Shaping a nanobody against a Vagococcus SseB N-terminal domain

A surface that mixes oily and charged side chains poses a problem for a binder, which must cover the nonpolar groups without cutting the charged ones off from water or a partner. The site considered here, on an SseB protein N-terminal domain-containing protein from Vagococcus, sets aromatic residues among lysines and carboxylates. All structures and binding outcomes below are computational predictions, not measurements.

Target sequence: MFKELETELKTAEPKDFLTLLKEKEISDYKGYLLFNLTNIESNFYQNLEFLKDDDIWLQEELKDYAIVAQTIDNDYVLATDTSVLVIPYSLNKKDSEFFELSSIDFFIQLEEKNLNSNILAS

Starting nanobody: QVQLVESGGGLVQPGRSLRLSCAASGYILRNYGTAWYRQAPGKQRELVASILGPFPPEYADSVKGRFTISRDNGKNTVYLQMNSLKPEDTAVYYCNVGNGRYWGQGTQVTVSS

In silico complex, binder last:
């Protein structure tokens, strides 16, 4: 699925990835990863503020990241044009995972089971 | 297979410094979270310091300003510089890599007069 989408992407920007998924009417991957959810950003940042403590991400630390997916377990996938940050539902920094990949390359590797993640199922 | 080798522990007097090293093989550190934990006898294991990708390091309050975590991606090694050591820092120190997945065997640090 994601490998076929790669040839249609104009840039590595997360917004272009999400726009392409919406144009193709792809709302999920295997019912596990959910894309383009309504209110995802407001819900995510409200949760950060509600759970705020030393172990939780601050909104300013994530200012360059866009939310590209949420799992059915309420884990989050955030991205820049060059990186992906996987944040578990607990929102703890120390449990989060970082990958030097674009969104499309990240999801291709996940689909091909080449991704080493303790948070995401593949 | 992933292997982690900690080194640099020892017996030192209060106020002195130590540098712990954690060399990883079979794993690439720069892409994942790395951390140092410690466990004193009879106590629970506690986080000391951590690095996640390009983000600033995080530290336990008890070590802020005295300890520094760093990573050398070229050597695939994580370090913990421990300055102004106190008796309360006495513990086995463990490195943890792979976004929490892999643990070293630990290195003993003893701070005693």
């Amino acid at each position: 699925m994601f490998k076929e989408l790669e040839t249609e992407l104009k840039t590595a920007e997360p917004k272009d990835f999400l726009t392409l998924l919406k144009e193709k009417e792809i709302s999920d991957y295997k019912g596990y990863l959910l894309f383009n959810l309504t209110n995802i950003e407001s819900n995510f940042y409200q949760n950060l503020e509600f759970l705020k403590d030393d172990d939780i991400w601050l909104q300013e630390e994530l200012k360059d990241y866009a939310i590209v997916a949420q799992t059915i377990d309420n884990d989050y996938v955030l991205a820049t044009d060059t990186s992906v940050l996987v944040i578990p539902y607990s929102l703890n920094k120390k449990d989060s995972e970082f990958f030097e990949l674009s969104s499309i390359d990240f999801f291709i590797q996940l689909e091909e089971k080449n991704l080493n993640s303790n948070i995401l199922a593949s | 297979q992933v292997q982690l080798v900690e080194s640099g522990g020892g017996l030192v007097q209060p106020g002195r410094s130590l540098r712990l090293s954690c060399a990883a093989s079979g794993y690439i550190l720069r892409n994942y979270g790395t951390a140092w934990y410690r466990q004193a006898p009879g106590k629970q294991r506690e986080l000391v310091a951590s690095i996640l990708g390009p983000f600033p390091p995080e530290y336990a309050d008890s070590v802020k300003g005295r300890f520094t975590i760093s990573r050398d991606n070229g050597k695939n090694t994580v370090y913990l510089q421990m300055n102004s050591l106190k008796p309360e820092d006495t513990a086995v120190y463990y490195c943890n890599v792979g976004n929490g997945r892999y643990w070293g065997q630990g290195t003993q640090v003893t701070v005693s007069s």

Residues are numbered sequentially along each chain, not by an antibody convention. Initially, the nanobody's CDR2 lies against a largely hydrophobic patch formed by target W57, Y65, L85 and F98, while CDR1 and CDR3 reach the target stretches around E100 and N118. Each round edits the template, meaning the best nanobody so far, and is compared with it.

Round 1 makes E58I in CDR2, which is predicted to be tolerated. Binder E58 forms a salt bridge with target K93 but sits near the like charge of target E61. Isoleucine gives up both and rests against target K93 and K94, so losses and gains may cancel. The template keeps E58.

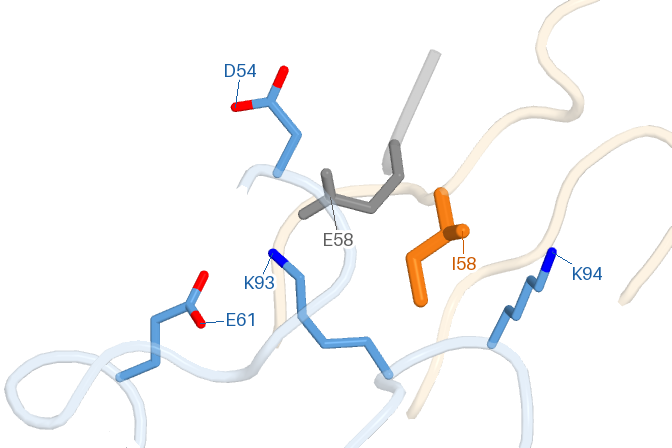
E58I near target E61, K93 and K94, with the old side chain gray, the new one orange and target residues blue. The close-ups each come from a single predicted structure, whose polar contacts are dashed; the text follows the consensus of the predictions, so the two can differ.

Round 2 combines L52Y+F55I in CDR2, and predicted affinity decreases. In the template, L52 touches target W57, S96, E97 and F98, while F55 covers the hydrophobic patch. The variant cannot be placed reliably, so its contacts offer no explanation, and the pair is dropped.

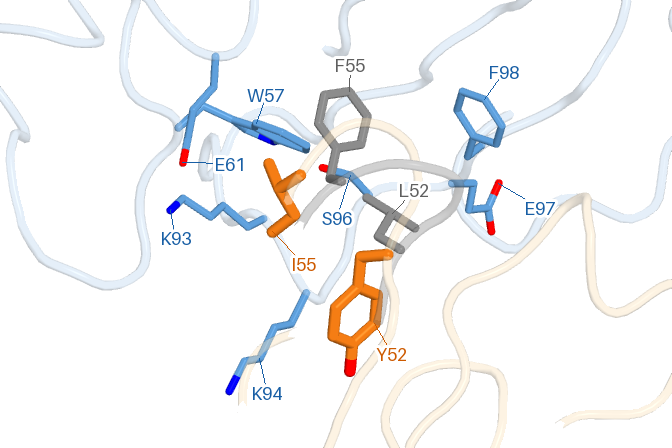
L52Y+F55I beside target W57, S96, E97 and F98.

In round 3, N31F+L52A is disfavored by the calculation. N31, in CDR1, only grazes target F98, F99 and E100, whereas alanine removes most of a well-engaged leucine. Lost packing is plausible, but the binding geometry is uncertain and the edits cannot be separated.

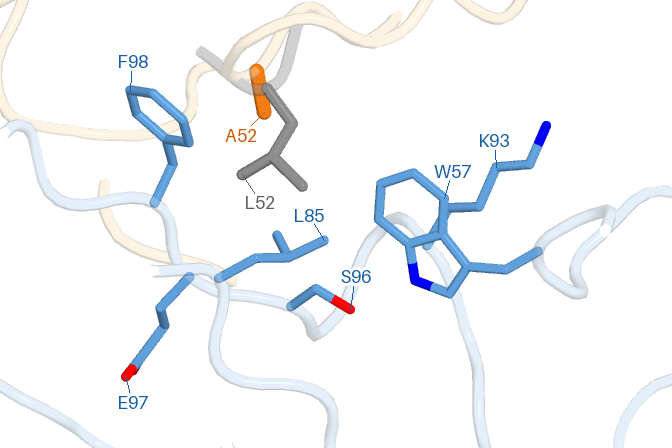
L52A, overlaid on the earlier design's pose, with target W57, L85 and F98.

Round 4 tries L52Y+G53L, which is predicted to weaken binding. Binder G53 only brushes target F98, and a leucine there could restrict the CDR2 backbone. With no dependable model of the complex, this remains conjecture.

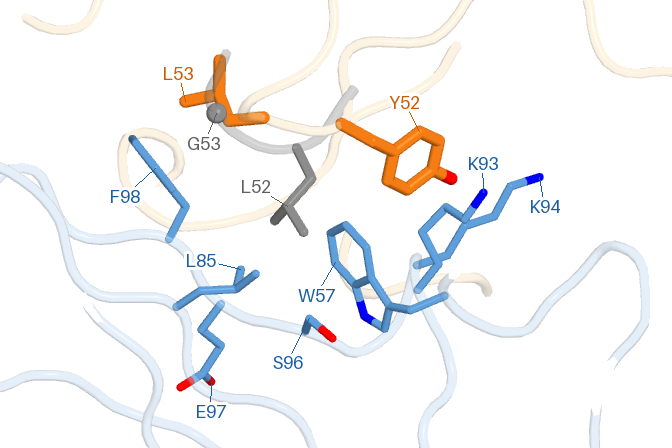
L52Y+G53L near target W57, S96, E97 and F98.

Round 5 tests L52T alone, and it is predicted to be damaging. The variant's placement is again unresolved. Threonine is shorter and more polar than leucine, which suggests that this position needs nonpolar bulk against target W57 and F98.

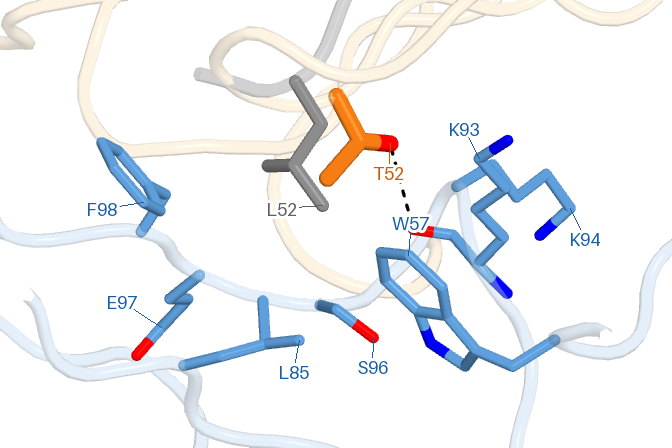
L52T with target W57, S96, E97 and F98.

With Y27H+R101Y in round 6, predicted affinity decreases. The template's Y27, in CDR1, skims target N116, and R101, in CDR3, leans on target N118. No trustworthy arrangement emerges to show which replacement matters.

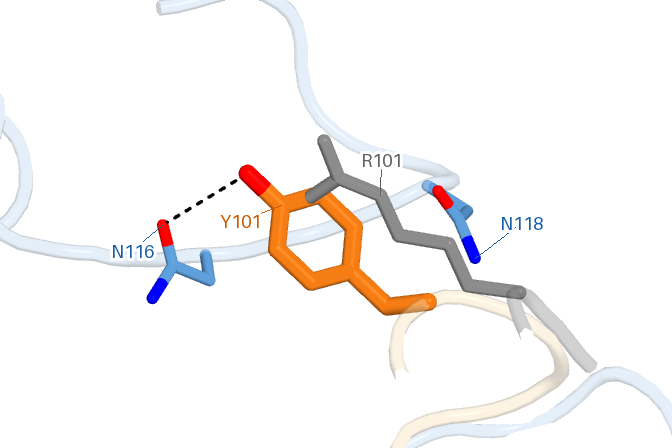
R101Y beside target N116 and N118.

Round 7 introduces F55R, which the calculation disfavors. Although the new geometry is uncertain, the edit puts a charge where a ring covers target W57, Y65, L85 and F98, and stripping water from arginine there is probably costly. The starting nanobody remains the template.

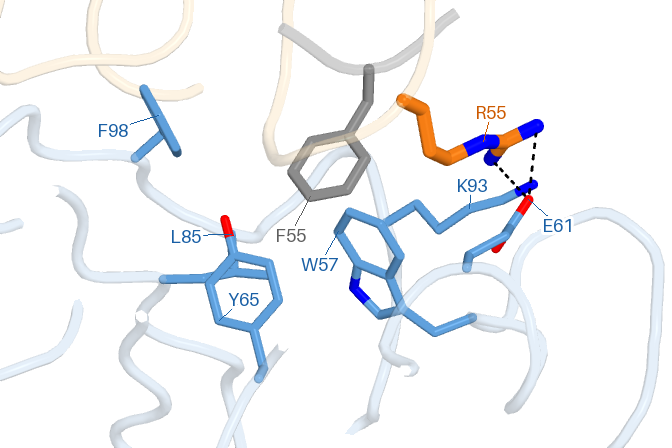
F55R among target W57, Y65, L85 and F98.

Round 8 combines L52F+F55W, and predicted affinity increases greatly. F52 keeps the leucine's partners and also reaches target L85. W55 still covers the patch, now touching target E61 and hydrogen bonding to its backbone, as an indole NH can and a phenyl ring cannot. Elsewhere, binder N99 gains contact with target K94 and a hydrogen bond to D95, while the links from binder Y32 to target N116 and binder G98 to target N118 disappear. The larger rings plausibly fill the site better, though this round cannot divide the credit. Both enter the template.

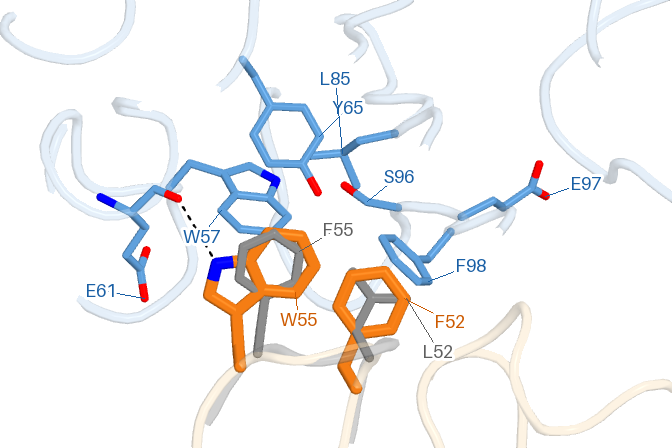
L52F+F55W with target W57, E61, Y65, L85 and F98.

In round 9, G33W in CDR1 is predicted to strengthen binding markedly. Glycine makes no lasting contact, whereas tryptophan lies against target K94, and binder N31 settles onto target F98. Lysine's long hydrocarbon stem suits an aromatic face, so the ring probably claims surface that was unused. W33 joins the template.

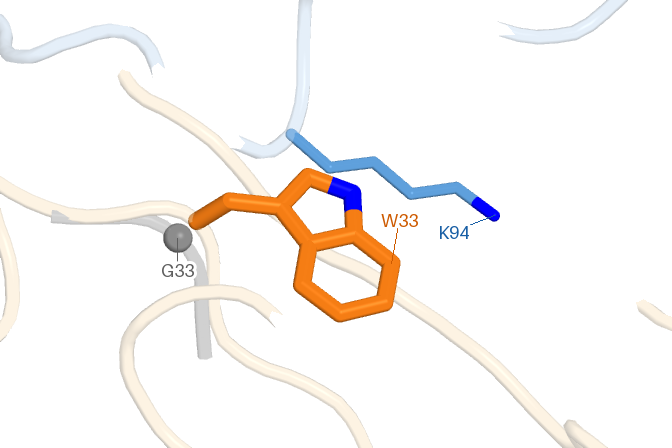
G33W next to target K94.

Round 10 makes R101E, and predicted affinity decreases. The shorter, oppositely charged side chain lets go of target N118, and the salt bridge from binder R30 to target E100 also vanishes. The effect thus appears to extend beyond CDR3, and R101 stays.

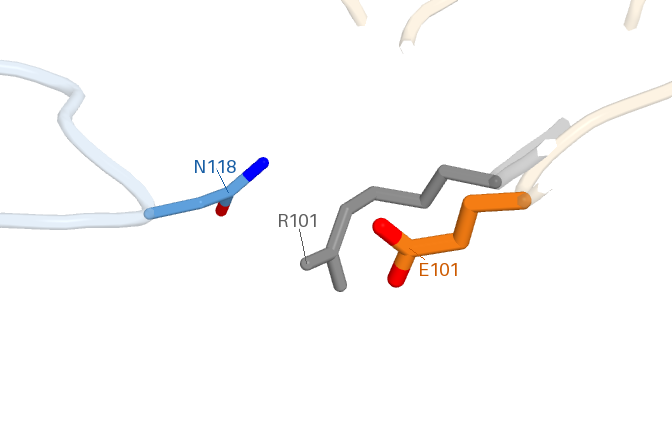
R101E near target N118.

Round 11 pairs R30E+F52Y, which is predicted to be severely damaging. In CDR1, the salt bridge to target E100 becomes an encounter between like charges. Y52 hydrogen bonds to the backbone of target K93 and S96 but loses the phenylalanine's contacts with L85, E97 and F98. Its hydroxyl may draw the ring off the patch, although charge repulsion could also account for the result. Neither edit is kept.

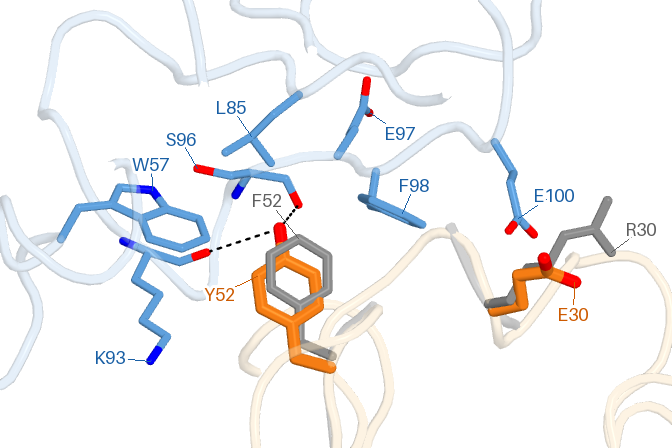
R30E+F52Y with target W57, K93, S96, F98 and E100.

In round 12, N31M+R101Y is predicted to weaken binding. M31 preserves the template's backbone-to-backbone hydrogen bond with target F98 and its contact with F99, but no longer nestles against F98. Y101 loses target N118, and binder Y32 loses a hydrogen bond that the current template makes to the target N116 backbone. Either edit could be responsible.

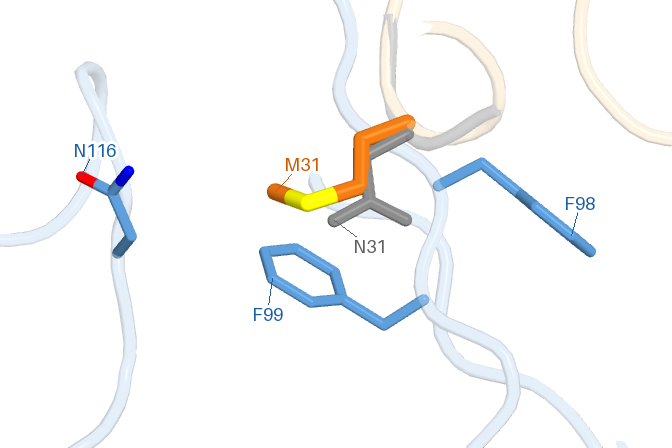
N31M near target F98, F99 and N116.

Round 13 applies N31I+G53I and is strongly disfavored by the calculation. I31 retains the backbone bond to target F98 but trades F99 for E100, while I53 gains nothing over glycine. Binder L29 and R30 pick up contact with target F99, yet the R30 salt bridge is lost, as are hydrogen bonds from binder Y27 to target N118 and binder Y32 to target N116. The branched side chains may displace CDR1, and the template stands.

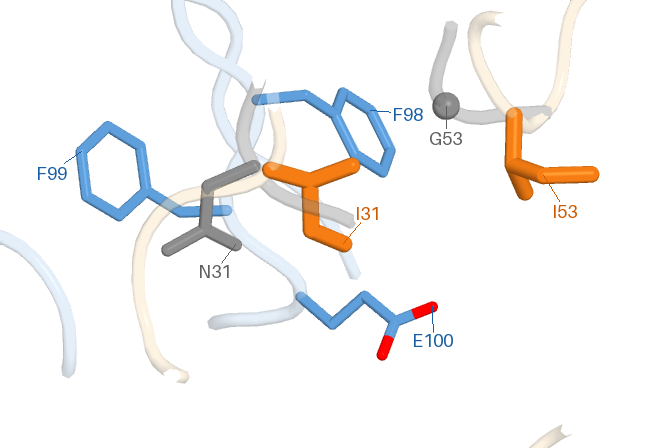
N31I+G53I beside target F98, F99 and E100.

Round 14 makes the reversion W55F, which is predicted to be tolerated. Phenylalanine keeps target W57, Y65 and L85 but gives up F98 and E61, including the hydrogen bond. Those extras therefore seem dispensable, hinting that L52F supplies much of the gain in round 8, although W33 is now present too. The template retains W55.

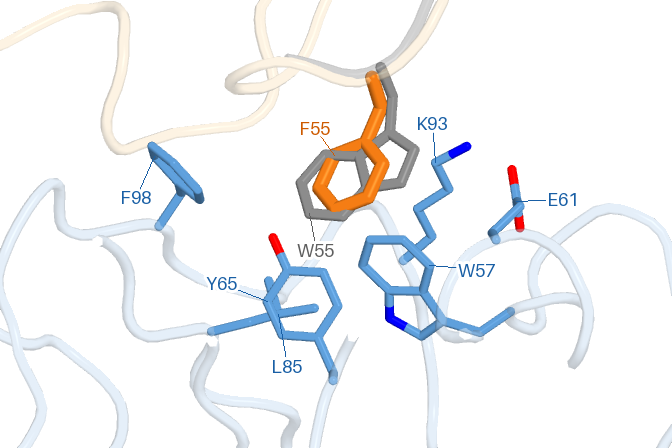
W55F with target W57, E61, Y65, L85 and F98.

In round 15, N99L in CDR3 is predicted to be damaging. Leucine still touches target D95 but cannot hydrogen bond to it as asparagine does, and contact with target K94 is lost. A nonpolar group is probably a poor neighbor for this carboxylate, and N99 stays.

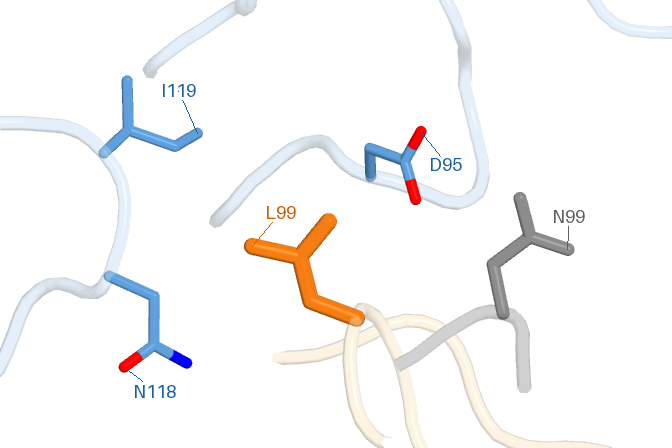
N99L near target D95, with the old binder overlaid on the new pose.

Round 16 tests N99K+R101W, and predicted affinity decreases. K99 forms a salt bridge with target D55 and hydrogen bonds to N92 and the K94 backbone. W101 leaves target N118 and takes over hydrogen bonding to D95, while binder Y32 loses its bond to target N116. These losses may matter, but given so many new interactions, the contacts do not readily explain the outcome.

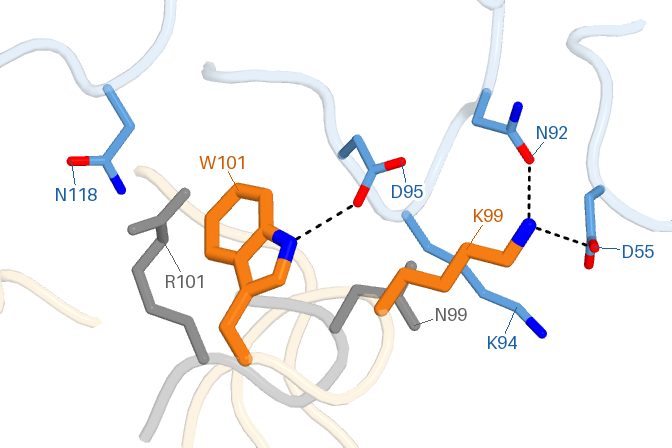
N99K+R101W with target D55, N92, K94, D95 and N118.

With N31D+F52L in round 17, predicted affinity decreases sharply. L52 holds only target W57, surrendering L85, K93 and the S96 to F98 stretch. D31 keeps the backbone bond to target F98 but loses its packing there, and adds negative charge near an acidic stretch. The result fits an important role for F52 without isolating it.

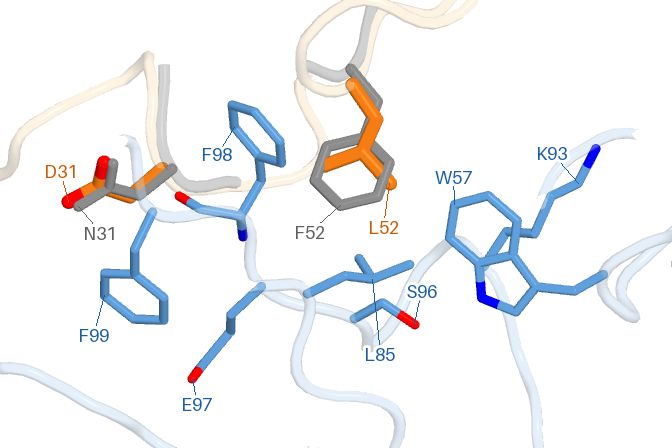
N31D+F52L with target W57, L85, F98 and F99.

Round 18 combines Y27T+R30K in CDR1, which is predicted to be advantageous. T27 drops the tyrosine's hydrogen bond to target N118 and finds no stable partner. K30 keeps the salt bridge to target E100, with less packing than arginine. The contacts do not account for the gain, and neither edit can be credited alone. Both pass into the template.

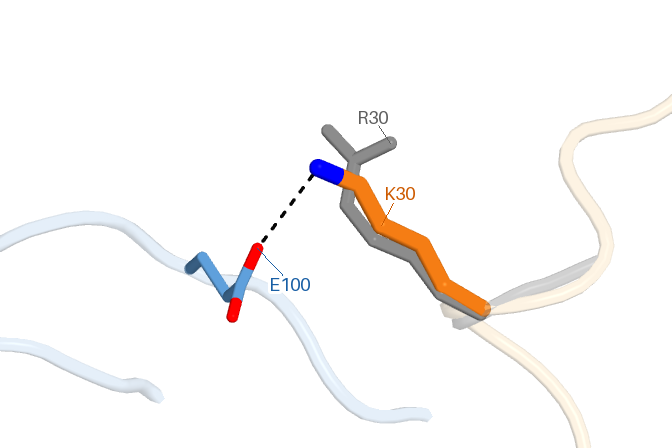
R30K beside target E100.

In round 19, G53Y+N99S is predicted to weaken binding substantially. Y53 merely grazes target F98 and E100, while S99 bonds to K94 and D95 through its backbone, in place of the asparagine's bond to D95. Binder Y32 gains a hydrogen bond to target E97, but F52 loses target L85 and R101 loses target N118. Either edit might shift the loops, and the pair is discarded.

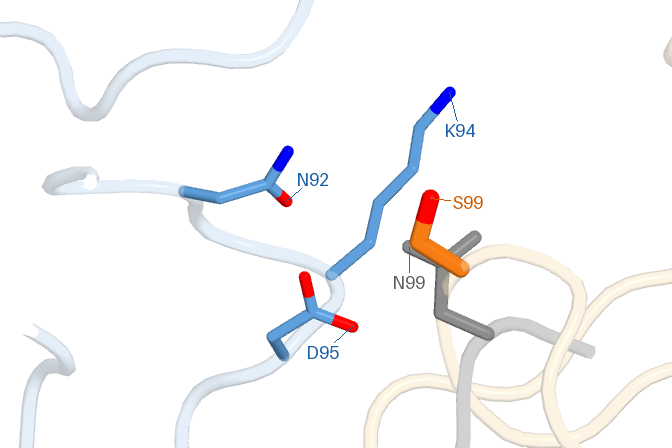
N99S near target N92, K94 and D95.

The best design overall is therefore the round 18 template, carrying Y27T+R30K+G33W+L52F+F55W. Its interface is modelled with confidence, and the calculation favors it strongly over the starting nanobody.

Final nanobody: QVQLVESGGGLVQPGRSLRLSCAASGTILKNYWTAWYRQAPGKQRELVASIFGPWPPEYADSVKGRFTISRDNGKNTVYLQMNSLKPEDTAVYYCNVGNGRYWGQGTQVTVSS

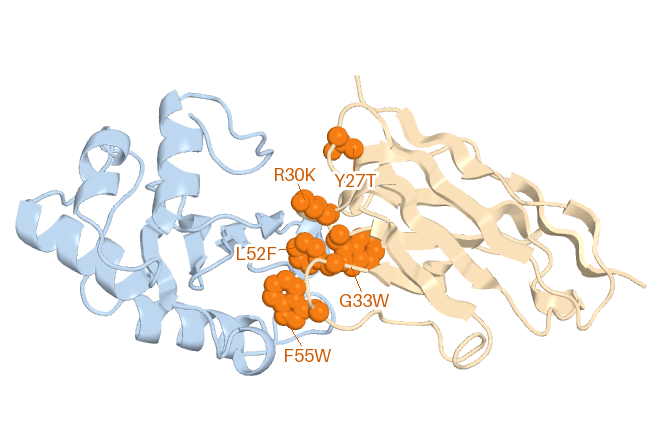
The final complex, with the target pale blue, the binder pale orange and side chains that differ from the start as orange spheres.

For this target, the predictions favor an aromatic center with polar contacts around it. Phenylalanine at binder position 52 and tryptophan or phenylalanine at 55 cover target W57, Y65, L85 and F98, and tryptophan at 33 lies against target K94. Around them, the favored design has a positive residue at 30 facing target E100, asparagine at 31 along target F98, asparagine at 99 bonding to target D95, and arginine at 101 reaching target N118. Position 58 accepts either glutamate or isoleucine.

The calculation disfavors threonine at binder position 52, arginine at 55, leucine at 99 and glutamate at 101. Variants with tyrosine or alanine at 52, an acid at 30, or replacements for N31 or G53 are also disfavored, though these appear only in paired edits and warrant caution more than exclusion.